Student: The target is a bacterial DUF2249 domain-containing protein, with this sequence: MTTSFAATVNATEYPPHLKHKVIFETFDGLKAGEAMLLVNDHDPMPLHYQFELERPGIYEWEYIEKGPEWFRIRIGRIDGSSANA

The starting nanobody is: QVQLVESGGGLVQPGGSLRLSCAASGFTIRDYWMYWVRQAPGKGPEWLSHMYSGDGSTKYTDSVKGRFTISRDNAKNTLYLQMNSLKPDDTAVYYCVAISDGKHDELYWGQGTQVTVSS

The two are predicted to dock like this:
């Protein structure tokens, strides 16, 4: 199975005040059908909630690795048709 | 017991103003990302504004920027939304939402307060 992604963000490389900005700007640069890989040292559940609030119906969230030391999440960009979400 | 209670909604004429309050108990709002979200009839939820945990910096969606102002009073543990120049399209139920700053796996919603903008 390939793990090719259009972008990769390791959240641990950024100070807290830049994490949201970097992650959402990276996501917003994806084309429909593309995905980014998020790498983090803890389960980023708050970020998941923020995606649901700020980008409803246009993202997918899939854990590729779920701890205990590393969390790797595929965050996919889908068509923004809210009628289907 | 964690609780978010919105208040301050009501019926207002176009061009009018309202101030919404969200009183929080059971947690300290300074340590959470605080959001205002609304849901109009027949539409999905719409993010309006949020305030970053800690430093309190703010972001707004374009449709409310310049008209709505998010603020907090940490001593009263209360979030506010000042809404000016209200339009019929602002008619919705308004919710406050608290999301943890990554230390806990927590999300809290209020019950909502109705805002109706009509002549």
């Amino acid at each position: 199975m390939t793990t090719s992604f259009a972008a990769t963000v390791n959240a641990t490389e950024y100070p807290p005040h830049l994490k949201h900005k970097v992650i959402f700007e990276t996501f917003d640069g994806l084309k429909a059908g593309e995905a980014m890989l998020l790498v983090n040292d803890h389960d980023p559940m708050p970020l998941h909630y923020q995606f649901e609030l700020e980008r409803p119906g246009i993202y997918e969230w899939e854990y590729i690795e779920k701890g205990p030391e590393w969390f790797r999440i595929r965050i996919g960009r889908i068509d923004g048709s809210s009628a289907n979400a | 017991q964690v609780q978010l209670v919105e208040s301050g909604g009501g019926l207002v004429q176009p061009g009018g103003s309202l101030r919404l309050s969200c009183a929080a108990s059971g947690f300290t709002i300074r340590d959470y990302w605080m959001y205002w979200v609304r849901q109009a009839p027949g539409k999905g939820p719409e993010w309006l504004s949020h305030m970053y945990s800690g430093d309190g910096s703010t972001k707004y969606t374009d449709s409310v920027k310049g008209r709505f102002t998010i603020s907090r009073d940490n001593a009263k543990n209360t979030l506010y939304l000042q809404m000016n120049s209200l339009k019929p399209d602002d008619t919705a139920v308004y919710y406050c939402v608290a999301i943890s700053d990554g230390k806990h796996d927590e999300l809290y919603w209020g019950q909502g307060t109705q805002v109706t903008v009509s002549s």

Tutor: Every structure and binding outcome here comes from prediction rather than measurement.

Student: Numbering each chain sequentially, what happens with the nanobody mutations Y35I in CDR1 and H104P in CDR3?

Tutor: Computed binding goes down sharply, so the starting design remains our reference, the best so far. Its Y35 hydrogen-bonds to target Q50 and E54 and packs against both and L53, while its H104 only grazes target P46. The mutant cannot be placed reliably, and this pair alone doesn't tell us which mutation is responsible.

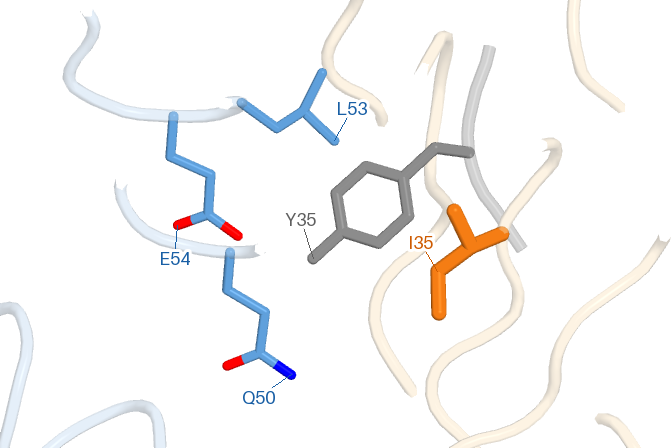
Y35I beside target Q50, L53 and E54, with the old side chain gray, the new one orange and target residues blue. In every panel, a dashed line is a polar contact in that particular model; the description keeps to bonds found in a majority of the models.

Student: What about Y35R alone?

Tutor: Predicted affinity is much lower. Arginine could in principle pair with target E54, but no dependable binding arrangement emerges. A flexible, charged chain seems a poor substitute for a ring lying against the target's helix.

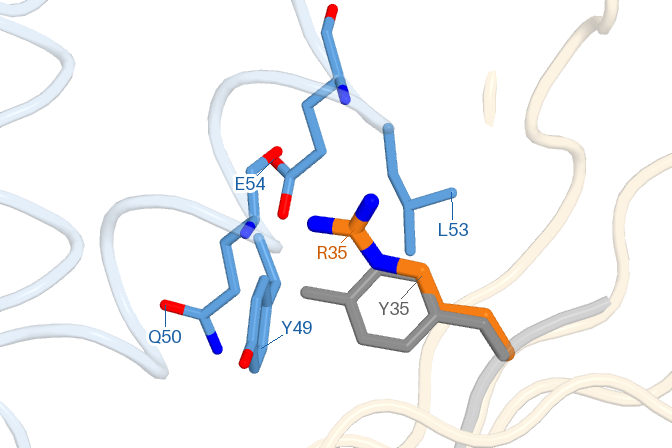
Y35R overlaid on the reference pose, with target Y49, Q50, L53 and E54.

Student: And Y35F?

Tutor: It comes out far behind in the prediction, with its placement uncertain. Phenylalanine keeps the ring but lacks the hydroxyl for hydrogen bonding to target Q50 and E54. I infer that this site favors tyrosine's combination of a flat ring and a polar tip.

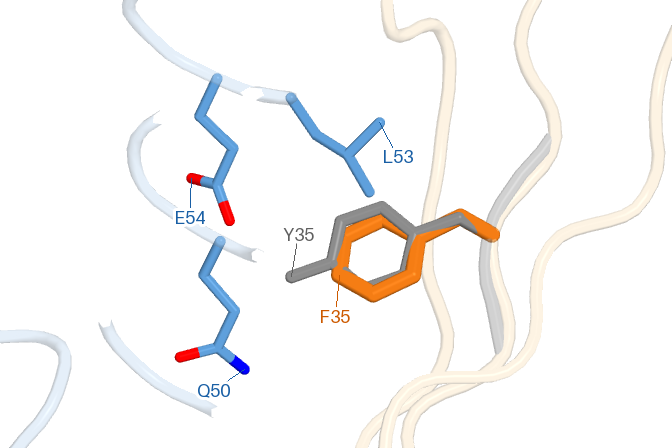
Y35F overlaid on the reference pose, with target Q50, L53 and E54.

Student: What do W33M in CDR1 and G54I in CDR2 do together?

Tutor: They are expected to enhance affinity, and this mutant becomes the reference. W33 rested against target H20 and Q50; the slimmer M33 keeps only H20. G54 had no lasting contact, whereas I54 offers a nonpolar surface to target H17. The binder's Y52 also gains a hydrogen bond to target H20 and packing with H20 and K21. CDR2 may be settling closer, but neither mutation can be credited separately.

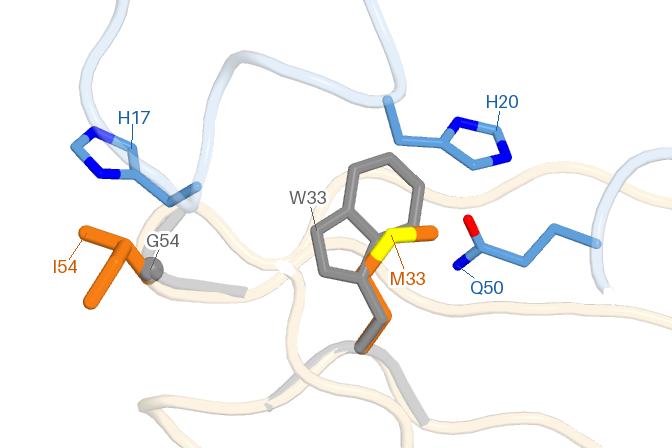
W33M and G54I with target H17, H20 and Q50, the earlier binder overlaid on the new pose.

Student: How does D101Y in CDR3 fare?

Tutor: Predicted affinity is about the same, so the reference stays. D101 brushes target P16 and K19, and tyrosine brushes P46 instead. Binder I99 and D105 gain contacts with target Y49, and binder K103 with target H42. Meanwhile, binder Y35 loses its hydrogen bond to target Q50, and target K21 loses its packing with binder Y52 and its salt bridge with binder D55. The gains and losses plausibly cancel.

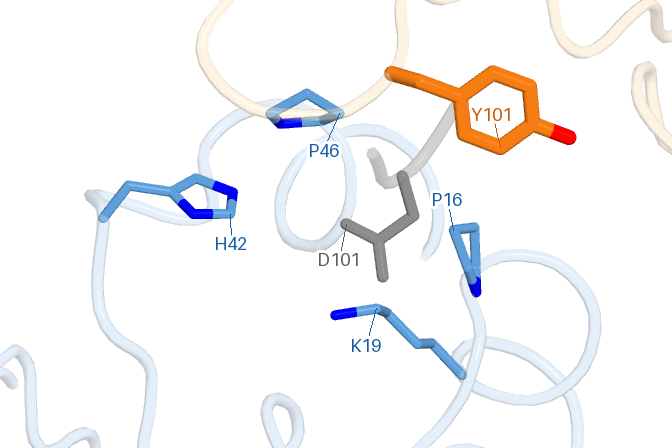
D101Y with target P16, K19, H42 and P46.

Student: What about I99L with D101S, both in CDR3?

Tutor: The pair is predicted to destabilize the complex greatly. In the reference, I99 lies against target Q50, while D101 only skims the target. The mutant has no trustworthy pose to compare. Leucine's different branching may spoil the fit, though the serine could also contribute.

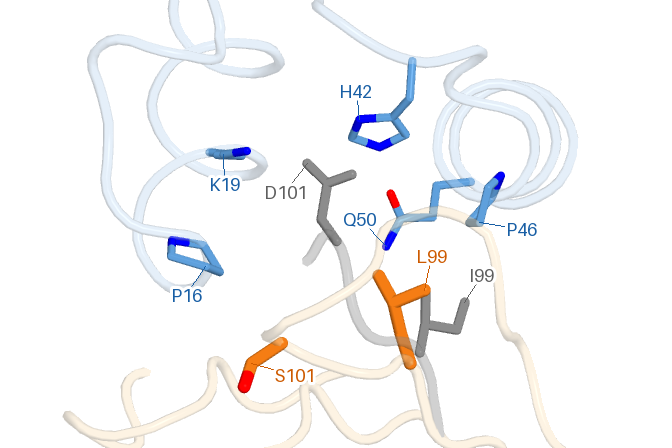
I99L and D101S overlaid on the reference pose, with target P16, K19, H42, P46 and Q50.

Student: And S53N in CDR2?

Tutor: Computed binding goes down steeply. Serine lightly touches target H17, while asparagine finds no steady partner, and the salt bridge from binder D55 to target K21 disappears. D101Y loses that bridge too without an overall penalty, so the contacts don't fully explain this drop.

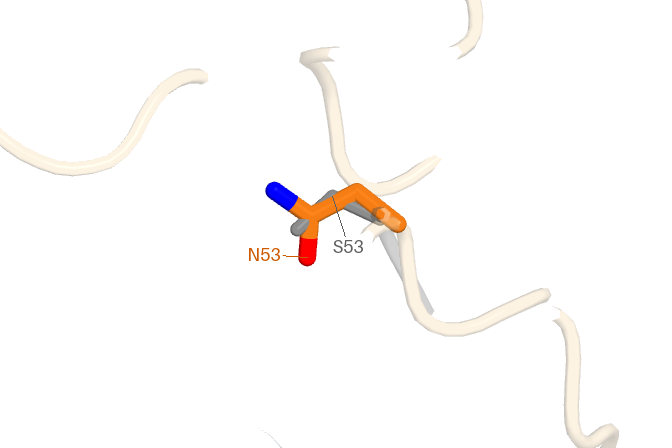
S53N, with the earlier binder overlaid on the new pose and no target residue near enough to draw.

Student: What happens when S53Y is combined with K103R in CDR3?

Tutor: That mutant comes out behind the reference in the prediction. Tyrosine only grazes target P16 and H17, adding little to serine's contact, and arginine gives up lysine's faint touch on target H42. The binder's D55 again loses its salt bridge. Both replacements for S53 are larger, so a small residue may help CDR2 keep its shape, although these two mutations aren't separated.

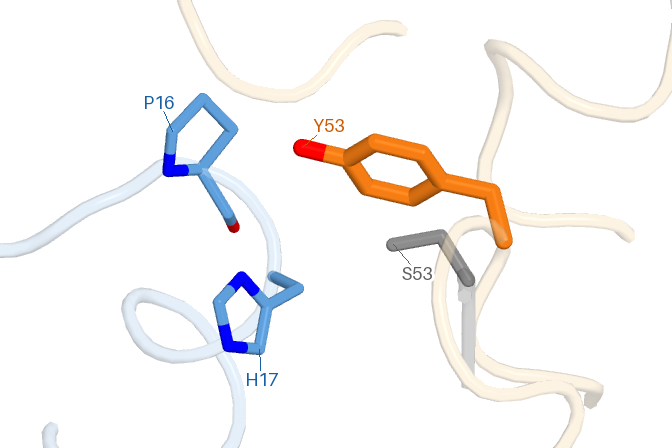
S53Y with target P16 and H17.

Student: What does E106W in CDR3 do?

Tutor: Predicted affinity is higher, and E106W joins W33M and G54I in the reference. Glutamate made no consistent contact, but tryptophan packs against target M45, P46 and Y49. That largely nonpolar patch should suit a broad aromatic ring. Binder I99 also gains packing with target Y49, and binder D101 forms a salt bridge with target K19.

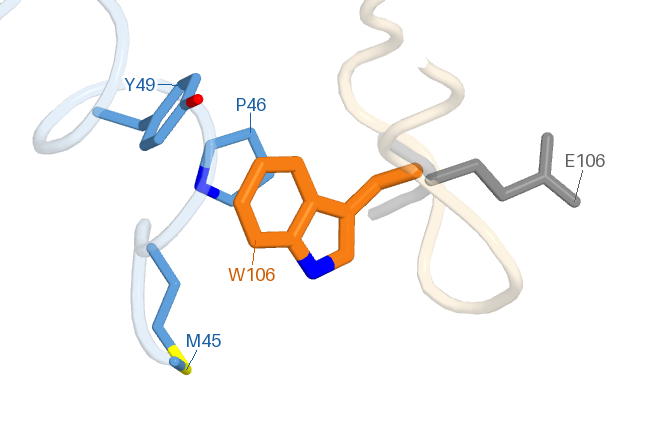
E106W with target M45, P46 and Y49.

Student: How about M33L in CDR1?

Tutor: It is expected to reduce affinity substantially. Methionine leans on target H20, whereas the leucine mutant has no well-defined position on the target. The two are similarly hydrophobic, so shape may matter: methionine and the original tryptophan both reach farther than leucine.

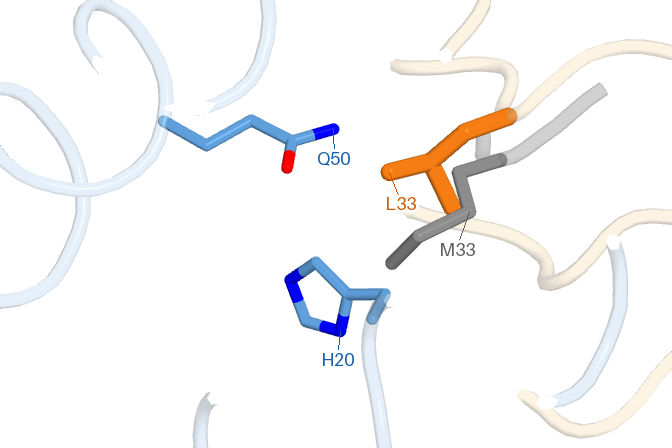
M33L with target H20 and Q50.

Student: And M33D?

Tutor: Computed binding goes down by a wide margin. Aspartate hydrogen-bonds to target Q50 but gives up the packing against H20. Binder Y52 also stops packing against target K21, as does binder D101 against target K19. One new hydrogen bond apparently cannot replace what a longer, nonpolar side chain provides.

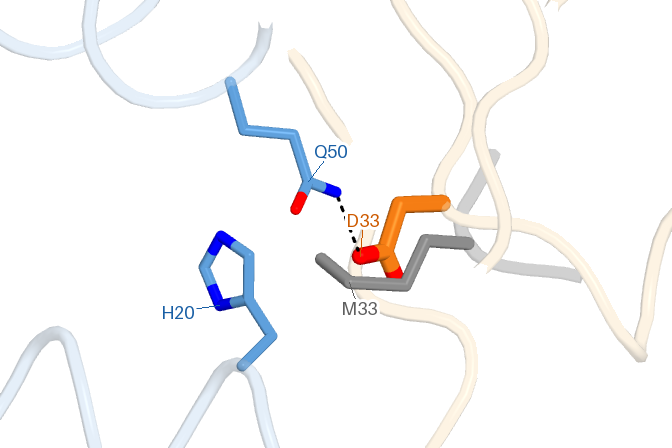
M33D with target H20 and Q50.

Student: What is the result for I99F in CDR3?

Tutor: It is predicted to destabilize the complex severely. Isoleucine fits against target Y49 and Q50, and with phenylalanine no convincing arrangement appears. The ring may be too bulky for that space. Taken with the mutant containing I99L, this suggests that hydrophobicity alone is insufficient.

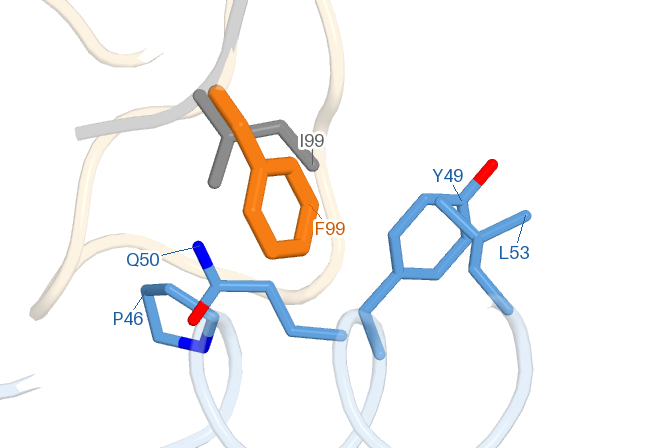
I99F overlaid on the reference pose, with target P46, Y49, Q50 and L53.

Student: What about D101Q in the same loop?

Tutor: Computed binding goes up, making this mutant the reference. Aspartate packed against target K19 and formed a salt bridge with it. Glutamine surrenders the charge pairing but packs against target P16, K19 and L47 and hydrogen-bonds to Q50. The binder's framework residue V37 also meets target L53. A longer, neutral amide seems able to span the two helical stretches, which neither aspartate nor the earlier tyrosine does.

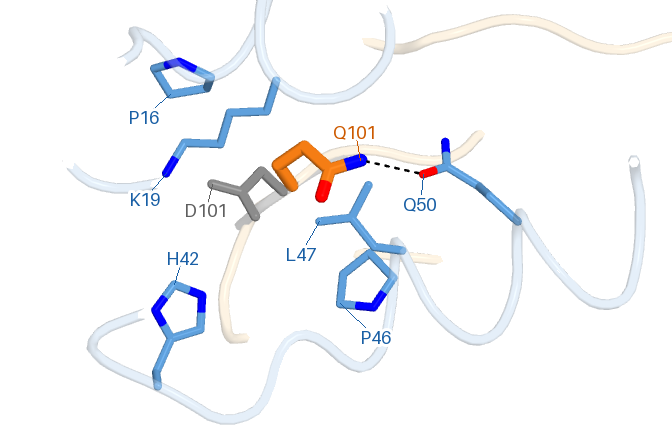
D101Q with target P16, K19, H42, P46, L47 and Q50.

Student: How do I54P in CDR2 and I99F in CDR3 fare together?

Tutor: They come out far behind in the prediction. The reference has I54 against target H17 and I99 against target Y49 and Q50, but the mutant's placement is unresolved. Proline could distort CDR2, yet I99F was already very costly alone, so I54P's own effect is unknown.

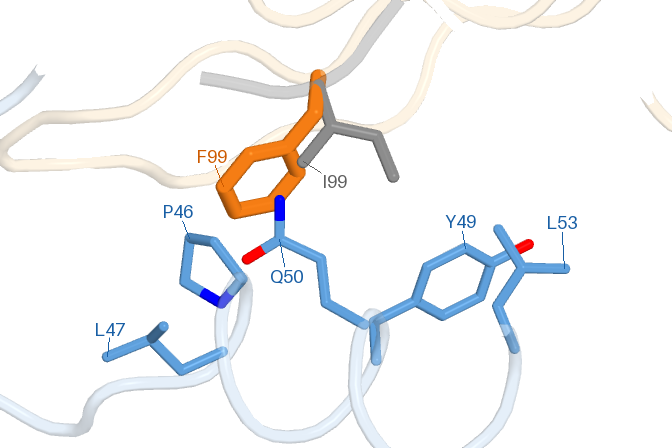
I99F overlaid on the reference pose, with target P46, L47, Y49, Q50 and L53.

Student: And S100M in CDR3?

Tutor: Predicted affinity is far lower. Serine makes only glancing contact with target P46, and the mutant yields no reliable pose, so contacts offer little explanation. Perhaps a small side chain lets the loop position its neighbors, I99 and Q101.

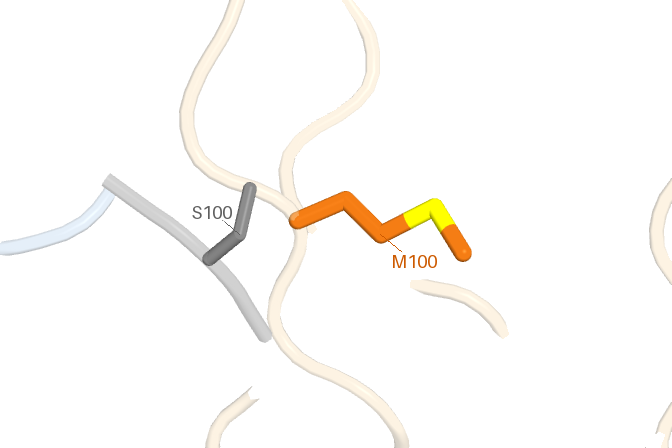
S100M overlaid on the reference pose, with no target residue near enough to draw.

Student: What does I99F do alone, now that the binder carries Q101?

Tutor: It is again expected to reduce affinity greatly, and the reference stands. Isoleucine's packing against target Y49 and Q50 gives way to an uncertain placement. The nearby glutamine apparently does nothing to accommodate the ring.

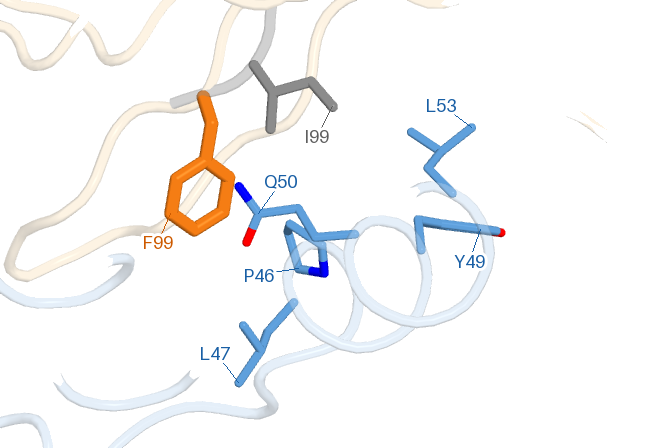
I99F with target P46, L47, Y49, Q50 and L53.

Student: Which design is best overall?

Tutor: The one carrying W33M, G54I, D101Q and E106W. Its predicted affinity is much higher than the starting design's, and its interface is modelled with confidence. Its sequence is: QVQLVESGGGLVQPGGSLRLSCAASGFTIRDYMMYWVRQAPGKGPEWLSHMYSIDGSTKYTDSVKGRFTISRDNAKNTLYLQMNSLKPDDTAVYYCVAISQGKHDWLYWGQGTQVTVSS

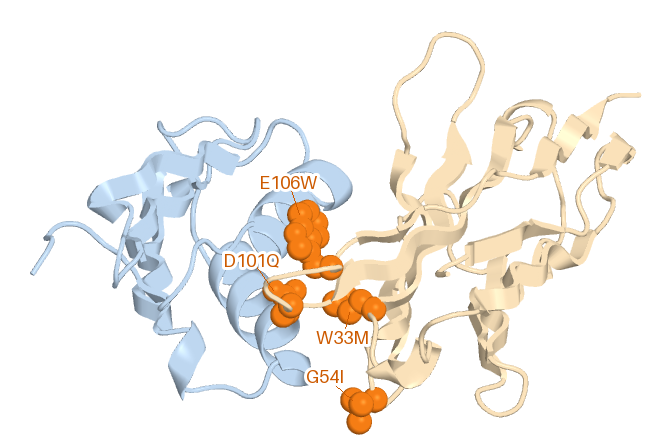
The whole final complex, with the target pale blue, the binder pale orange and side chains that differ from the start as orange spheres.

Student: So what does this target want from a binder?

Tutor: The predictions favor covering both helical stretches. Along target M45 to E54, they favor binder Y35 hydrogen-bonding to Q50 and E54, a compact isoleucine at binder 99 against Y49 and Q50, and a tryptophan at binder 106 over M45, P46 and Y49. Binder V37 and W47 add packing against target L53, while binder L107 and W109 engage target Y49.

Along target P16 to K21, they favor the nonpolar binder pair M33 and I54 against H20 and H17, supported by binder Y52 and by the salt bridge from binder D55 to target K21. A glutamine at binder 101 links the two stretches.

They argue against replacing binder Y35, even with phenylalanine, putting leucine or aspartate at 33, or placing phenylalanine at 99. They also favor leaving the binder's small serines at 53 and 100 alone, even though these hardly touch the target.